# Designing a minibinder against LAMTOR5

The target is late endosomal/lysosomal adaptor and MAPK and MTOR activator 5 (LAMTOR5), from Gamasina mites. Its site combines an edge strand around Thr62 to Glu66, a largely hydrophobic helical face from Val44 to Leu55, and neighboring loops.

Target sequence: MENSLIKSMEEASRQDGVVAVVCADNDGFPVQVRGKVPSQAAGVITQMCELAKQLDMRSTPTIQLETEKLNVFIQKKDMATVAVYKQKE

The starting binder has 93 residues: MSEEEKEDIPIIPIFPKNKTVEIKATFVNGELVKVSVEVEGEYTPELERKIEEVKDFLIKEMLIVLVVPGYPSKELYKAIQEEYPEVLEELKQ

This is the structural model for those sequences.
């Protein structure tokens, strides 16, 4: 049972600089969203991790997106994909 | 963690390396300017083709993930406004 996922997201959202957190299930539907992000984000991060997993089917993919003001850390775990949005400053 | 670990085992560290795919992408003004893909194993033509699919997805689809109020560049806003104007309305509230 994965109640720890919800607790992990809550803890992540309290870290300094976190402005949003998105969790998506394996079908790309949002399980939980904190902060203002486009509703399509859950599906896109899921698809991105699916493509990344095809590079090595045994992998647990991680993706970092960086812009001028944000870092987005995307990680695939067991039954979910999680993105954490952190302000760079 | 759990019940796997009763090991008084010989020293044969043949664990396959945990294969982690790591991708880092940098966007400036709404354009992908740097991509780093870390994958273990042989670089075959098949792997290279899949890496190209990853890069193509980053260029074409990933920008919408970066649209968070107050943070997108001007060029990103313009691209999203043309392709997905409803996304910008959704985020304004």
């Amino acid at each position: 049972m994965e109640n720890s996922l919800i607790k992990s997201m809550e803890e992540a959202s309290r870290q300094d600089g976190v402005v949003a957190v998105v969790c998506a299930d394996n079908d790309g539907f949002p399980v939980q969203v904190r902060g203002k992000v486009p509703s399509q984000a859950a599906g896109v991060i899921t698809q991105m991790c699916e493509l990344a997993k095809q590079l090595d089917m045994r992998s647990t993919p991680t993706i970092q997106l960086e812009t001028e003001k944000l870092n987005v850390f995307i990680q695939k775990k067991d039954m979910a994909t999680v993105a954490v949005y952190k302000q760079k400053e | 963690m759990s019940e796997e670990e009763k090991e008084d085992i010989p020293i044969i560290p043949i664990f396959p390396k945990n294969k982690t795919v790591e991708i880092k992408a940098t966007f400036v003004n709404g354009e992908l300017v740097k991509v780093s893909v870390e994958v273990e194993g042989e670089y075959t033509p098949e792997l290279e083709r899949k890496i190209e699919e990853v890069k193509d997805f980053l260029i074409k689809e990933m920008l919408i993930v970066l649209v968070v109020p107050g943070y997108p560049s001007k060029e990103l806003y313009k691209a999203i406004q043309e392709e997905y104007p409803e996304v910008l309305e959704e985020l304004k509230q």

All structures and binding outcomes here are computed estimates, and none has been measured. Each variant is compared with the baseline, the best design so far. Mutations are always in the binder, and the residues they contact belong to the target.

## The paired strand and adjacent helix

Binder Val21 packs against target Ala52, Leu55, Ser59 and Pro61, Phe27 pairs its backbone with Glu66, and Val28 grazes Glu68. If V21L, F27Q and V28L were the only differences from the baseline, would predicted binding remain the same?

No, it would decrease. The binder adopts a different pose, and all three positions lose steady contact. Losing two β-branched valines, which favor strands, may undermine the pairing.

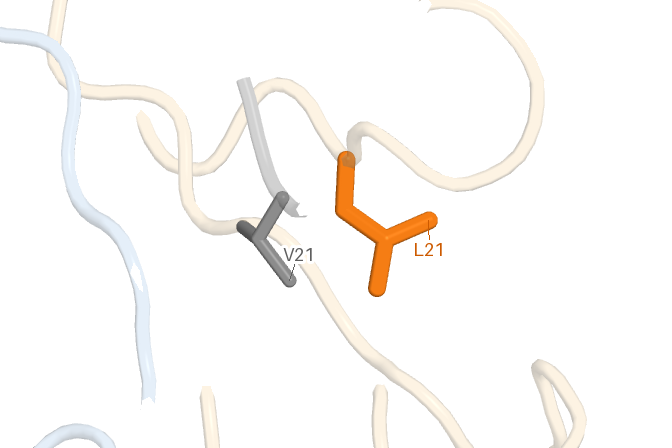
V21L, with the old binder overlaid on the new pose, shows the old side chain in gray and the new in orange, with no target residue (blue elsewhere) near enough to draw. The close-ups each come from a single predicted structure, whose polar contacts are dashed; the text goes by what most predictions agree on, which may be fewer bonds.

Binder Leu47 rests on target Leu55, and Phe57 on Val44, Gln47, Met48 and Leu51. How does the L47R, F57Y variant fare against the baseline?

It is predicted to fare about equally. The pose shifts, Arg47 hydrogen-bonds to the backbone of target Leu55, and Tyr57 keeps only Leu51. A new bond from binder Lys50 to target Gln54 may help offset the lost packing.

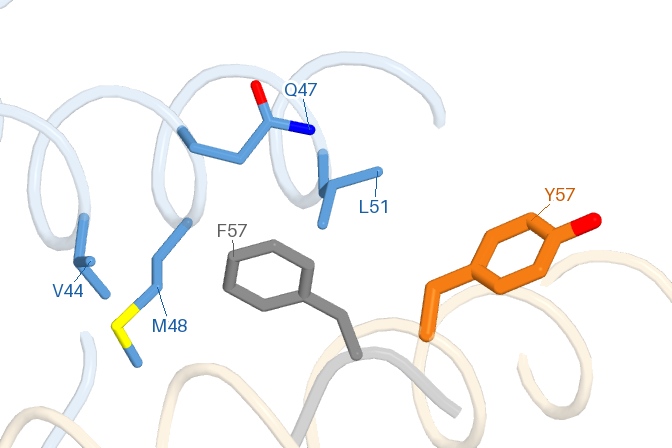
F57Y is shown with target Val44, Gln47, Met48 and Leu51.

Binder Ala25 makes backbone hydrogen bonds with target Gln64 and Glu66, while Lys50 lies against Gln54. Is it true that A25N with K50V would leave binding unaffected?

No, predicted binding drops. Val50 settles on target Leu55, but Asn25 holds no steady contact. Asparagine is a poor strand former and may loosen the pairing.

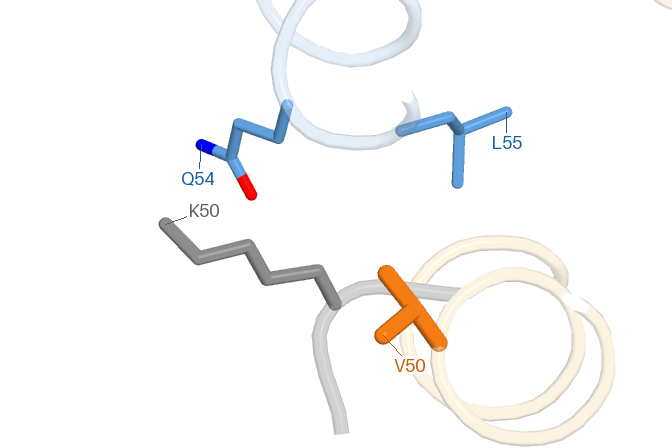
K50V is shown with target Gln54 and Leu55.

## The loops and the strand edge

Binder Pro69 packs on target Lys36, and Val87 on Pro38. Where does the P69W, V87I variant stand relative to the baseline?

It falls far behind in predicted binding. Trp69 spreads across target Lys36, Val37, Pro38, Leu70 and Tyr85, but Ile87 loses contact and the pose shifts. The bulky ring may gain its contacts by displacing the rest of the binder.

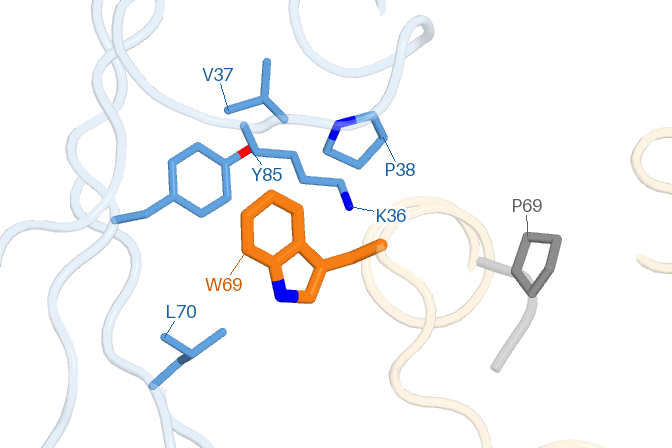
P69W is shown with target Lys36, Val37, Pro38, Leu70 and Tyr85, the old binder overlaid on the new pose.

Binder Ile64 touches target Pro38 and Gln40, Leu66 touches Leu65 and Thr67, and Tyr71 touches Val19, Lys69, Leu70 and Gln87. Could I64V, L66M and Y71E weaken the interaction?

Unlikely; it is predicted to stay similar. Val64 keeps target Pro38, and flexible Met66 retains both of leucine's partners. Glu71 hydrogen-bonds to target Thr67, perhaps compensating for the lost ring and the nearby like charge of Glu68.

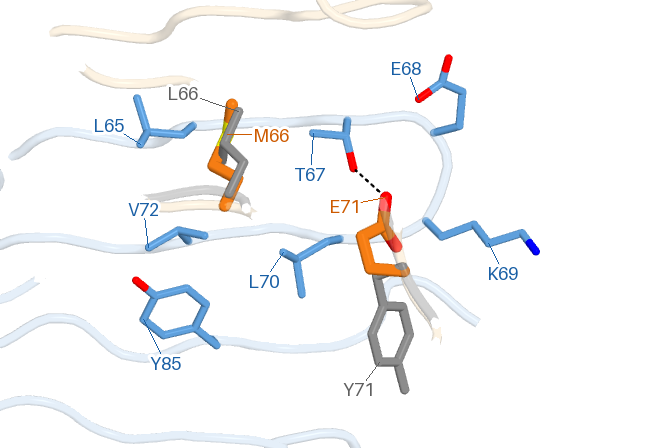
Y71E and L66M are shown with target Leu65, Thr67, Glu68, Lys69 and Leu70.

Binder Val21 sits against target Ala52, Leu55, Ser59 and Pro61, Glu22 brushes Thr62, and Tyr71 hydrogen-bonds to Gln87. With V21I, E22K and Y71E, would predicted binding remain the same?

No, it would decrease. Ile21 keeps most of its packing and Lys22 forms a salt bridge with target Glu66, but Glu71 disengages and binder Ile23 loses its backbone bond to target Thr62. The strand pairing appears to slip.

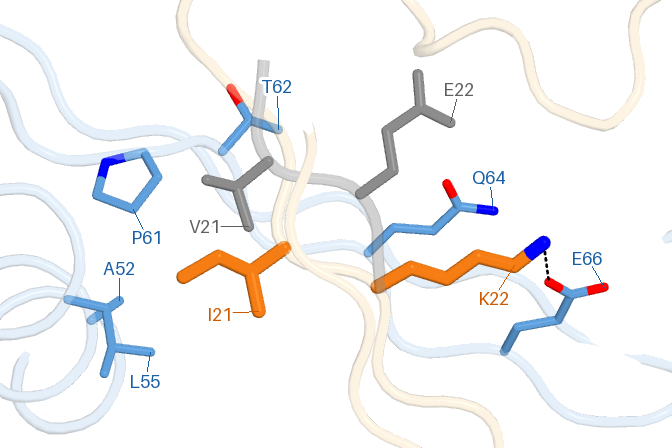
V21I and E22K are shown with target Ala52, Leu55, Pro61, Gln64 and Glu66, the old binder overlaid on the new pose.

Binder Ile23 packs on target Ala52 and Ile63, Glu53 skims Leu51 and Gln54, and Glu61 skims Val44. How does the I23V, E53K, E61F variant compare with the baseline?

Its predicted binding is about equal. Val23 gives up target Ala52 but retains Ile63 and the backbone bonds to Thr62 and Gln64, while Lys53 and Phe61 stay marginal. Keeping a β-branched residue probably preserves the strand.

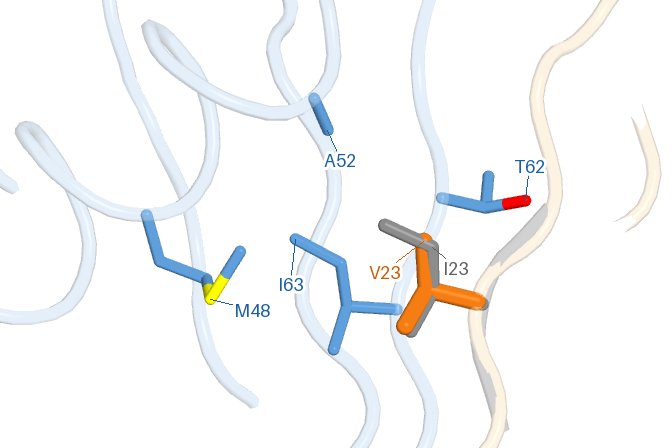
I23V is shown with target Met48, Ala52, Thr62 and Ile63.

Binder Glu22 lightly touches target Thr62, Ala25 pairs with Gln64 and Glu66, and Leu66 packs on Leu65 and Thr67. Would E22K, A25S and L66F leave binding unaffected?

No, predicted binding drops sharply. Lys22 again bridges to target Glu66, Ser25 loses its bond to Gln64, and Phe66 extends to Leu70 and Val72. Binder Val21 now pairs with target Gln64, suggesting a slipped register. Both variants with Lys22 shift this way, so the salt bridge may pull the strand along.

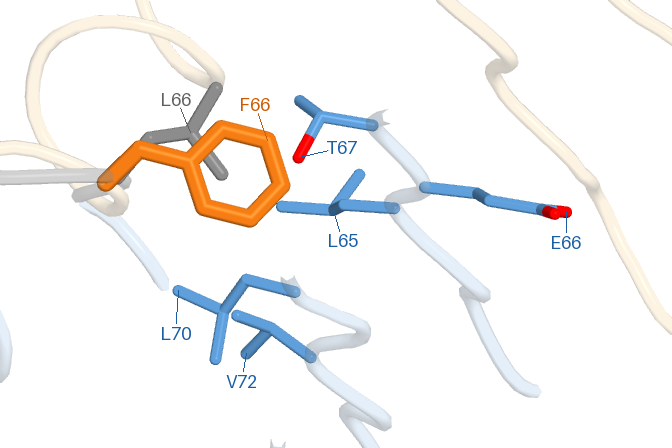
L66F is shown with target Leu65, Glu66, Thr67, Leu70 and Val72.

## The helical face

Binder Glu5 has no steady partner, Val28 grazes target Glu68, and Phe57 covers Val44, Gln47, Met48 and Leu51. Where does the E5D, V28E, F57Y variant stand?

It is predicted to be ahead, and it becomes the baseline. Asp5 and Glu28 add no contacts, and Tyr57 keeps only target Leu51. Elsewhere, binder Lys24, Thr26 and Lys50 gain packing on target Gln64, Glu66 and Leu55, respectively. The binder may seat better overall, but no single mutation can be credited.

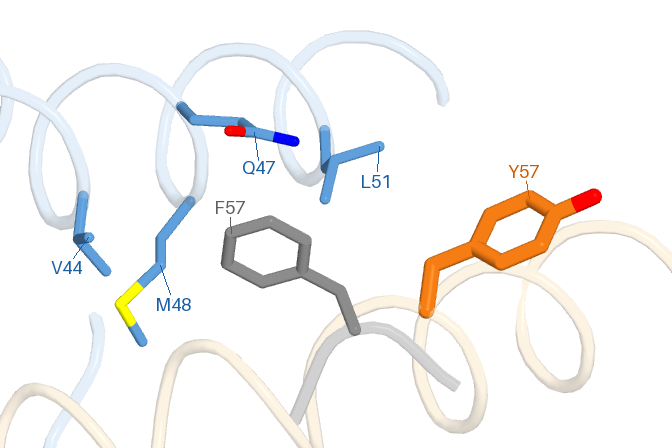
F57Y is shown beside target Val44, Gln47, Met48 and Leu51.

Binder Glu28 grazes target Glu68, while Val65 nestles among Val44, Leu65, Val72 and Tyr85. Could E28V with V65R weaken the interaction?

Yes, the predicted weakening is large. Val28 remains peripheral, Arg65 finds no steady partner, and the pose shifts. Since Val28 merely restores the starting residue, the likelier cause is a long, charged side chain at a hydrophobic pocket.

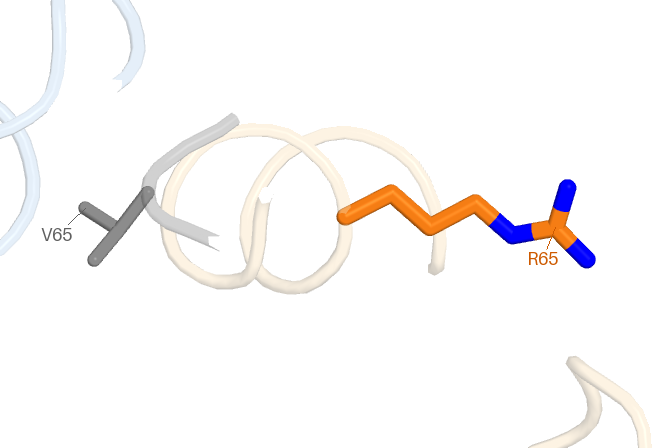
V65R is shown with the old binder overlaid on the new pose and no target residue near enough to draw.

## The strand and its surroundings

Binder Pro13 packs on target Gln75, Ile23 on Ala52 and Ile63, and Phe27 pairs with Glu66. If P13E, I23L and F27L were the only changes, would predicted binding hold?

No, it would decrease greatly. All three positions disengage, and binder Lys34 pairs with target Glu66 instead. Leucine lacks the β-branch that isoleucine and valine share, which may matter at position 23, though the other mutations could contribute.

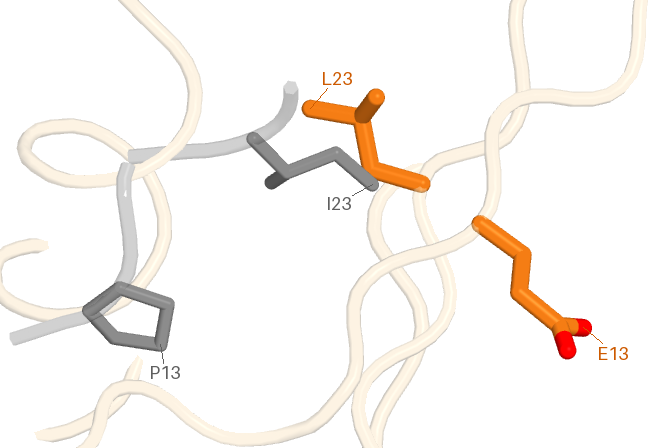
I23L and P13E are shown with the old binder overlaid on the new pose and no target residue within drawing range.

Binder Lys19 lies against the like-charged target Arg58, Phe27 pairs with Glu66, and Val68 packs on Tyr85. How does the K19R, F27A, V68L variant fare?

It is predicted to fare far worse. The complex cannot be modelled reliably, so contacts offer no explanation. Removing the ring at position 27 might destabilize the binder's strand.

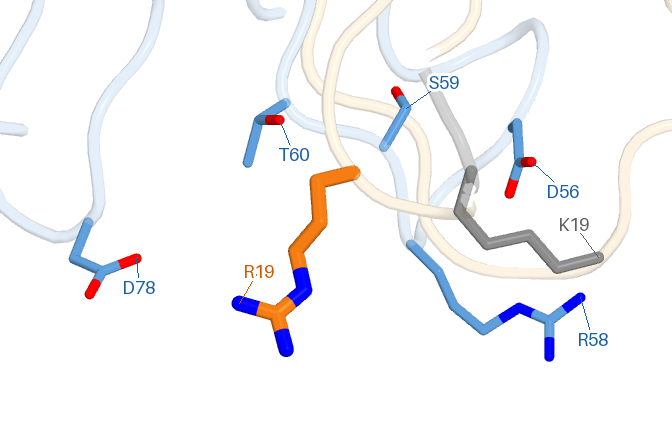
K19R, overlaid on the earlier design's pose, is shown with target Asp56, Arg58, Ser59, Thr60 and Asp78.

Binder Asp8 has no steady partner, Ala25 pairs with target Gln64 and Glu66, and Pro69 brushes Lys36. Is it true that D8T, A25L and P69K would leave binding unaffected?

No, predicted binding drops steeply. Leu25 keeps its backbone bonds and adds packing on target Leu65, but Thr8 and Lys69 make no steady contact and the pose shifts. Extra bulk in the strand, or the loss of proline's rigidity in the loop, could be responsible.

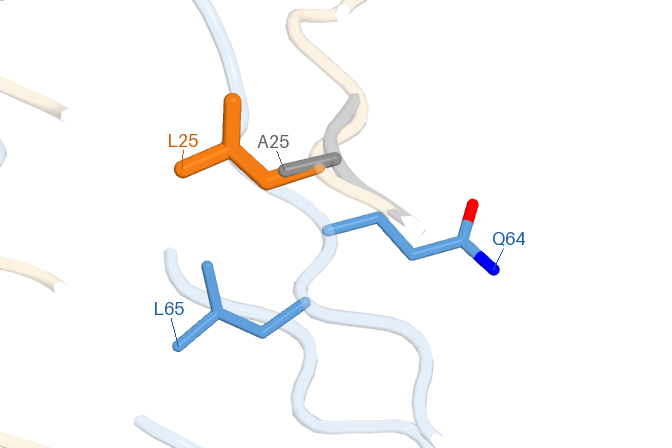
A25L is shown with target Gln64 and Leu65.

Binder Phe15 has no steady partner, Ala25 pairs with the target strand, and Leu58 packs on target Met48 and Leu51. Where does the F15S, A25G, L58R variant stand?

It is predicted to fall behind. Ser15 stays free and Gly25 keeps both backbone bonds, but Arg58 loses contact as the pose shifts. A charge probably suits this hydrophobic face poorly, and glycine may also loosen the strand.

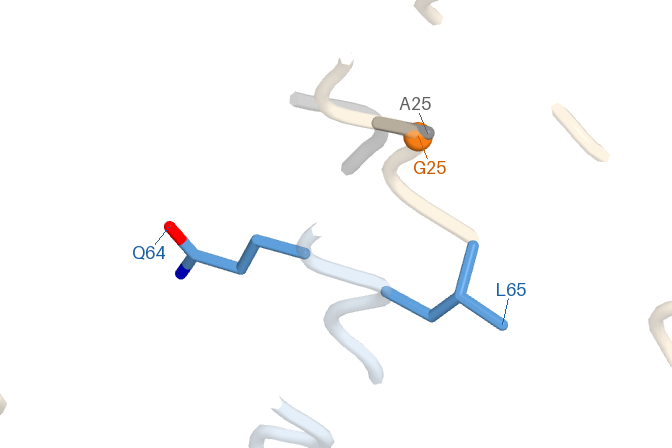
A25G is shown with target Gln64 and Leu65.

## The rim of the interface

Binder Glu4 lacks a steady partner, Ile12 packs on target Phe73, and Glu22 skims Thr62. Could E4H, I12F and E22S weaken the interaction?

Unlikely; predicted binding stays similar. Phe12 trades target Phe73 for Gln75, Val82 and Val84, while His4 and Ser22 add nothing. One hydrophobic contact patch seems to substitute for another.

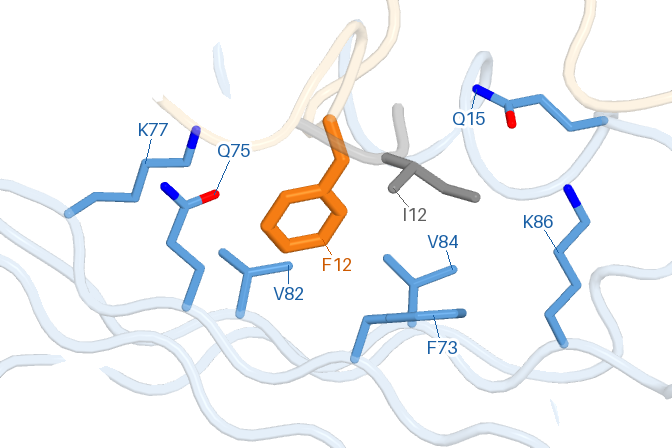
I12F is shown with target Phe73, Gln75, Val82 and Val84.

Binder Glu90 makes a backbone hydrogen bond to target Gln40, and Leu91 packs on Pro38. With E90H and L91F, would predicted binding remain the same?

No, it would decrease. Both contacts survive, and His90 even adds packing on target Gln40, so the contacts do not explain the loss.

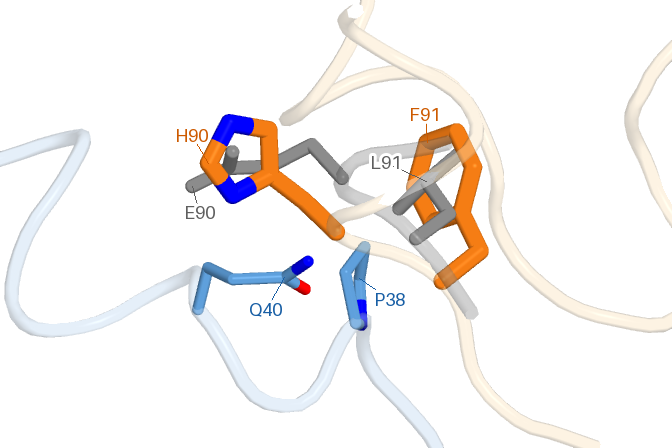
L91F and E90H are shown with target Pro38 and Gln40.

Binder Pro13 rests on target Gln75, Asn29 makes a backbone hydrogen bond to Glu68, and Met62 packs on Leu65. How does the P13H, N29H, M62F variant fare?

It fares far worse in the prediction. His29 keeps its bond, but His13 disengages, and Phe62 leaves target Leu65 and only grazes Met48. The pose shifts, perhaps because a rigid ring cannot fit where methionine bends, or because the loop loses its proline.

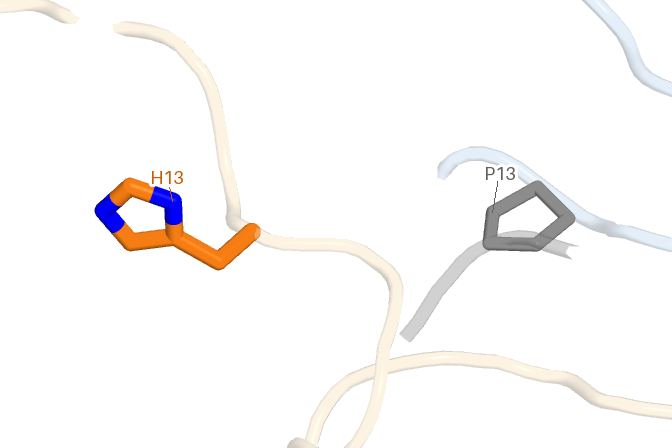
P13H is shown with the old binder overlaid on the new pose and no target residue close enough to draw.

Binder Ile9 and Pro72 lie in loops without steady target contacts. Would I9M with P72M leave binding unaffected?

No, predicted binding rises, and this variant becomes the baseline. Met9 stays free and Met72 only brushes target Lys69. However, binder Ile64 gains packing on target Pro38 and Gln40, and binder Val65 on target Ile45. The benefit is probably indirect, with altered loops letting the end of the helix settle.

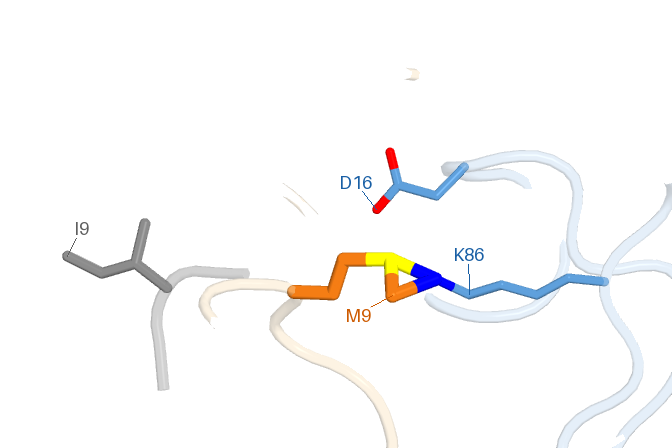
I9M is shown with target Asp16 and Lys86, the old binder overlaid on the new pose.

Binder Met1 has no steady partner, and Glu61 packs on target Val44. Where does the M1H, E61Q variant stand relative to the baseline?

It is predicted to lie far behind. His1 stays free and Gln61 adds target Met48, while binder Val21, Val39 and Val54 lose packing on target Pro61, Leu55 and Leu51, respectively. These changes hardly explain so large a drop, especially as an earlier variant tolerates phenylalanine at position 61.

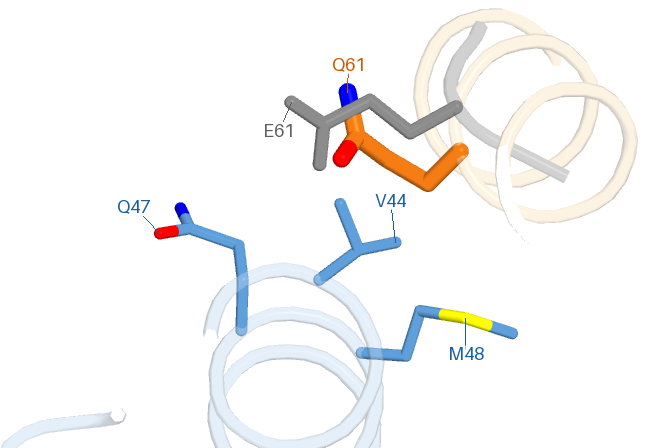
E61Q is shown with target Val44, Gln47 and Met48.

## What the target wants

The best design carries E5D, I9M, V28E, F57Y and P72M. Its interface is confidently modelled, and its predicted binding is far better than the starting design's.

Final sequence: MSEEDKEDMPIIPIFPKNKTVEIKATFENGELVKVSVEVEGEYTPELERKIEEVKDYLIKEMLIVLVVPGYMSKELYKAIQEEYPEVLEELKQ

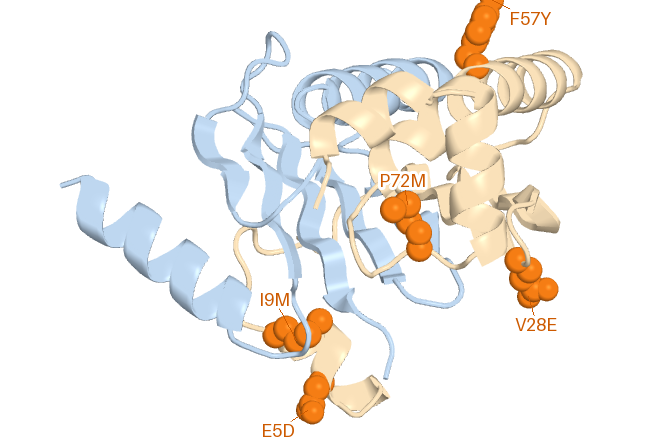
The final complex shows the target in pale blue, the binder in pale orange and the side chains that differ from the start as orange spheres.

The predictions favor a binder strand, positions 21 to 27, paired in register with target Thr62, Gln64 and Glu66. The best-ranked designs have valine at 21, a β-branched residue at 23, alanine at 25 and phenylalanine at 27.

Beside it, they favor aliphatic side chains on the binder helix. Ile51, Val54 and Leu58 cover target Met48, Leu51 and Leu55, while Met62 and Leu66 meet target Leu65. Compact Val65 fills the pocket formed by target Val44, Ile45, Leu65 and Tyr85. At the rim, binder Pro69, Val87, Glu90 and Leu91 hold the target loop from Lys36 to Ser39.

The predictions disfavor variants with arginine at binder positions 58 or 65, large rings at 62, 66 or 69, lysine at 22, or a replacement for Pro13 or Pro69. Because mutations come in groups, each warning is an inference. Overall, the predictions favor preserving the strand register and hydrophobic fit over adding local contacts that shift the pose.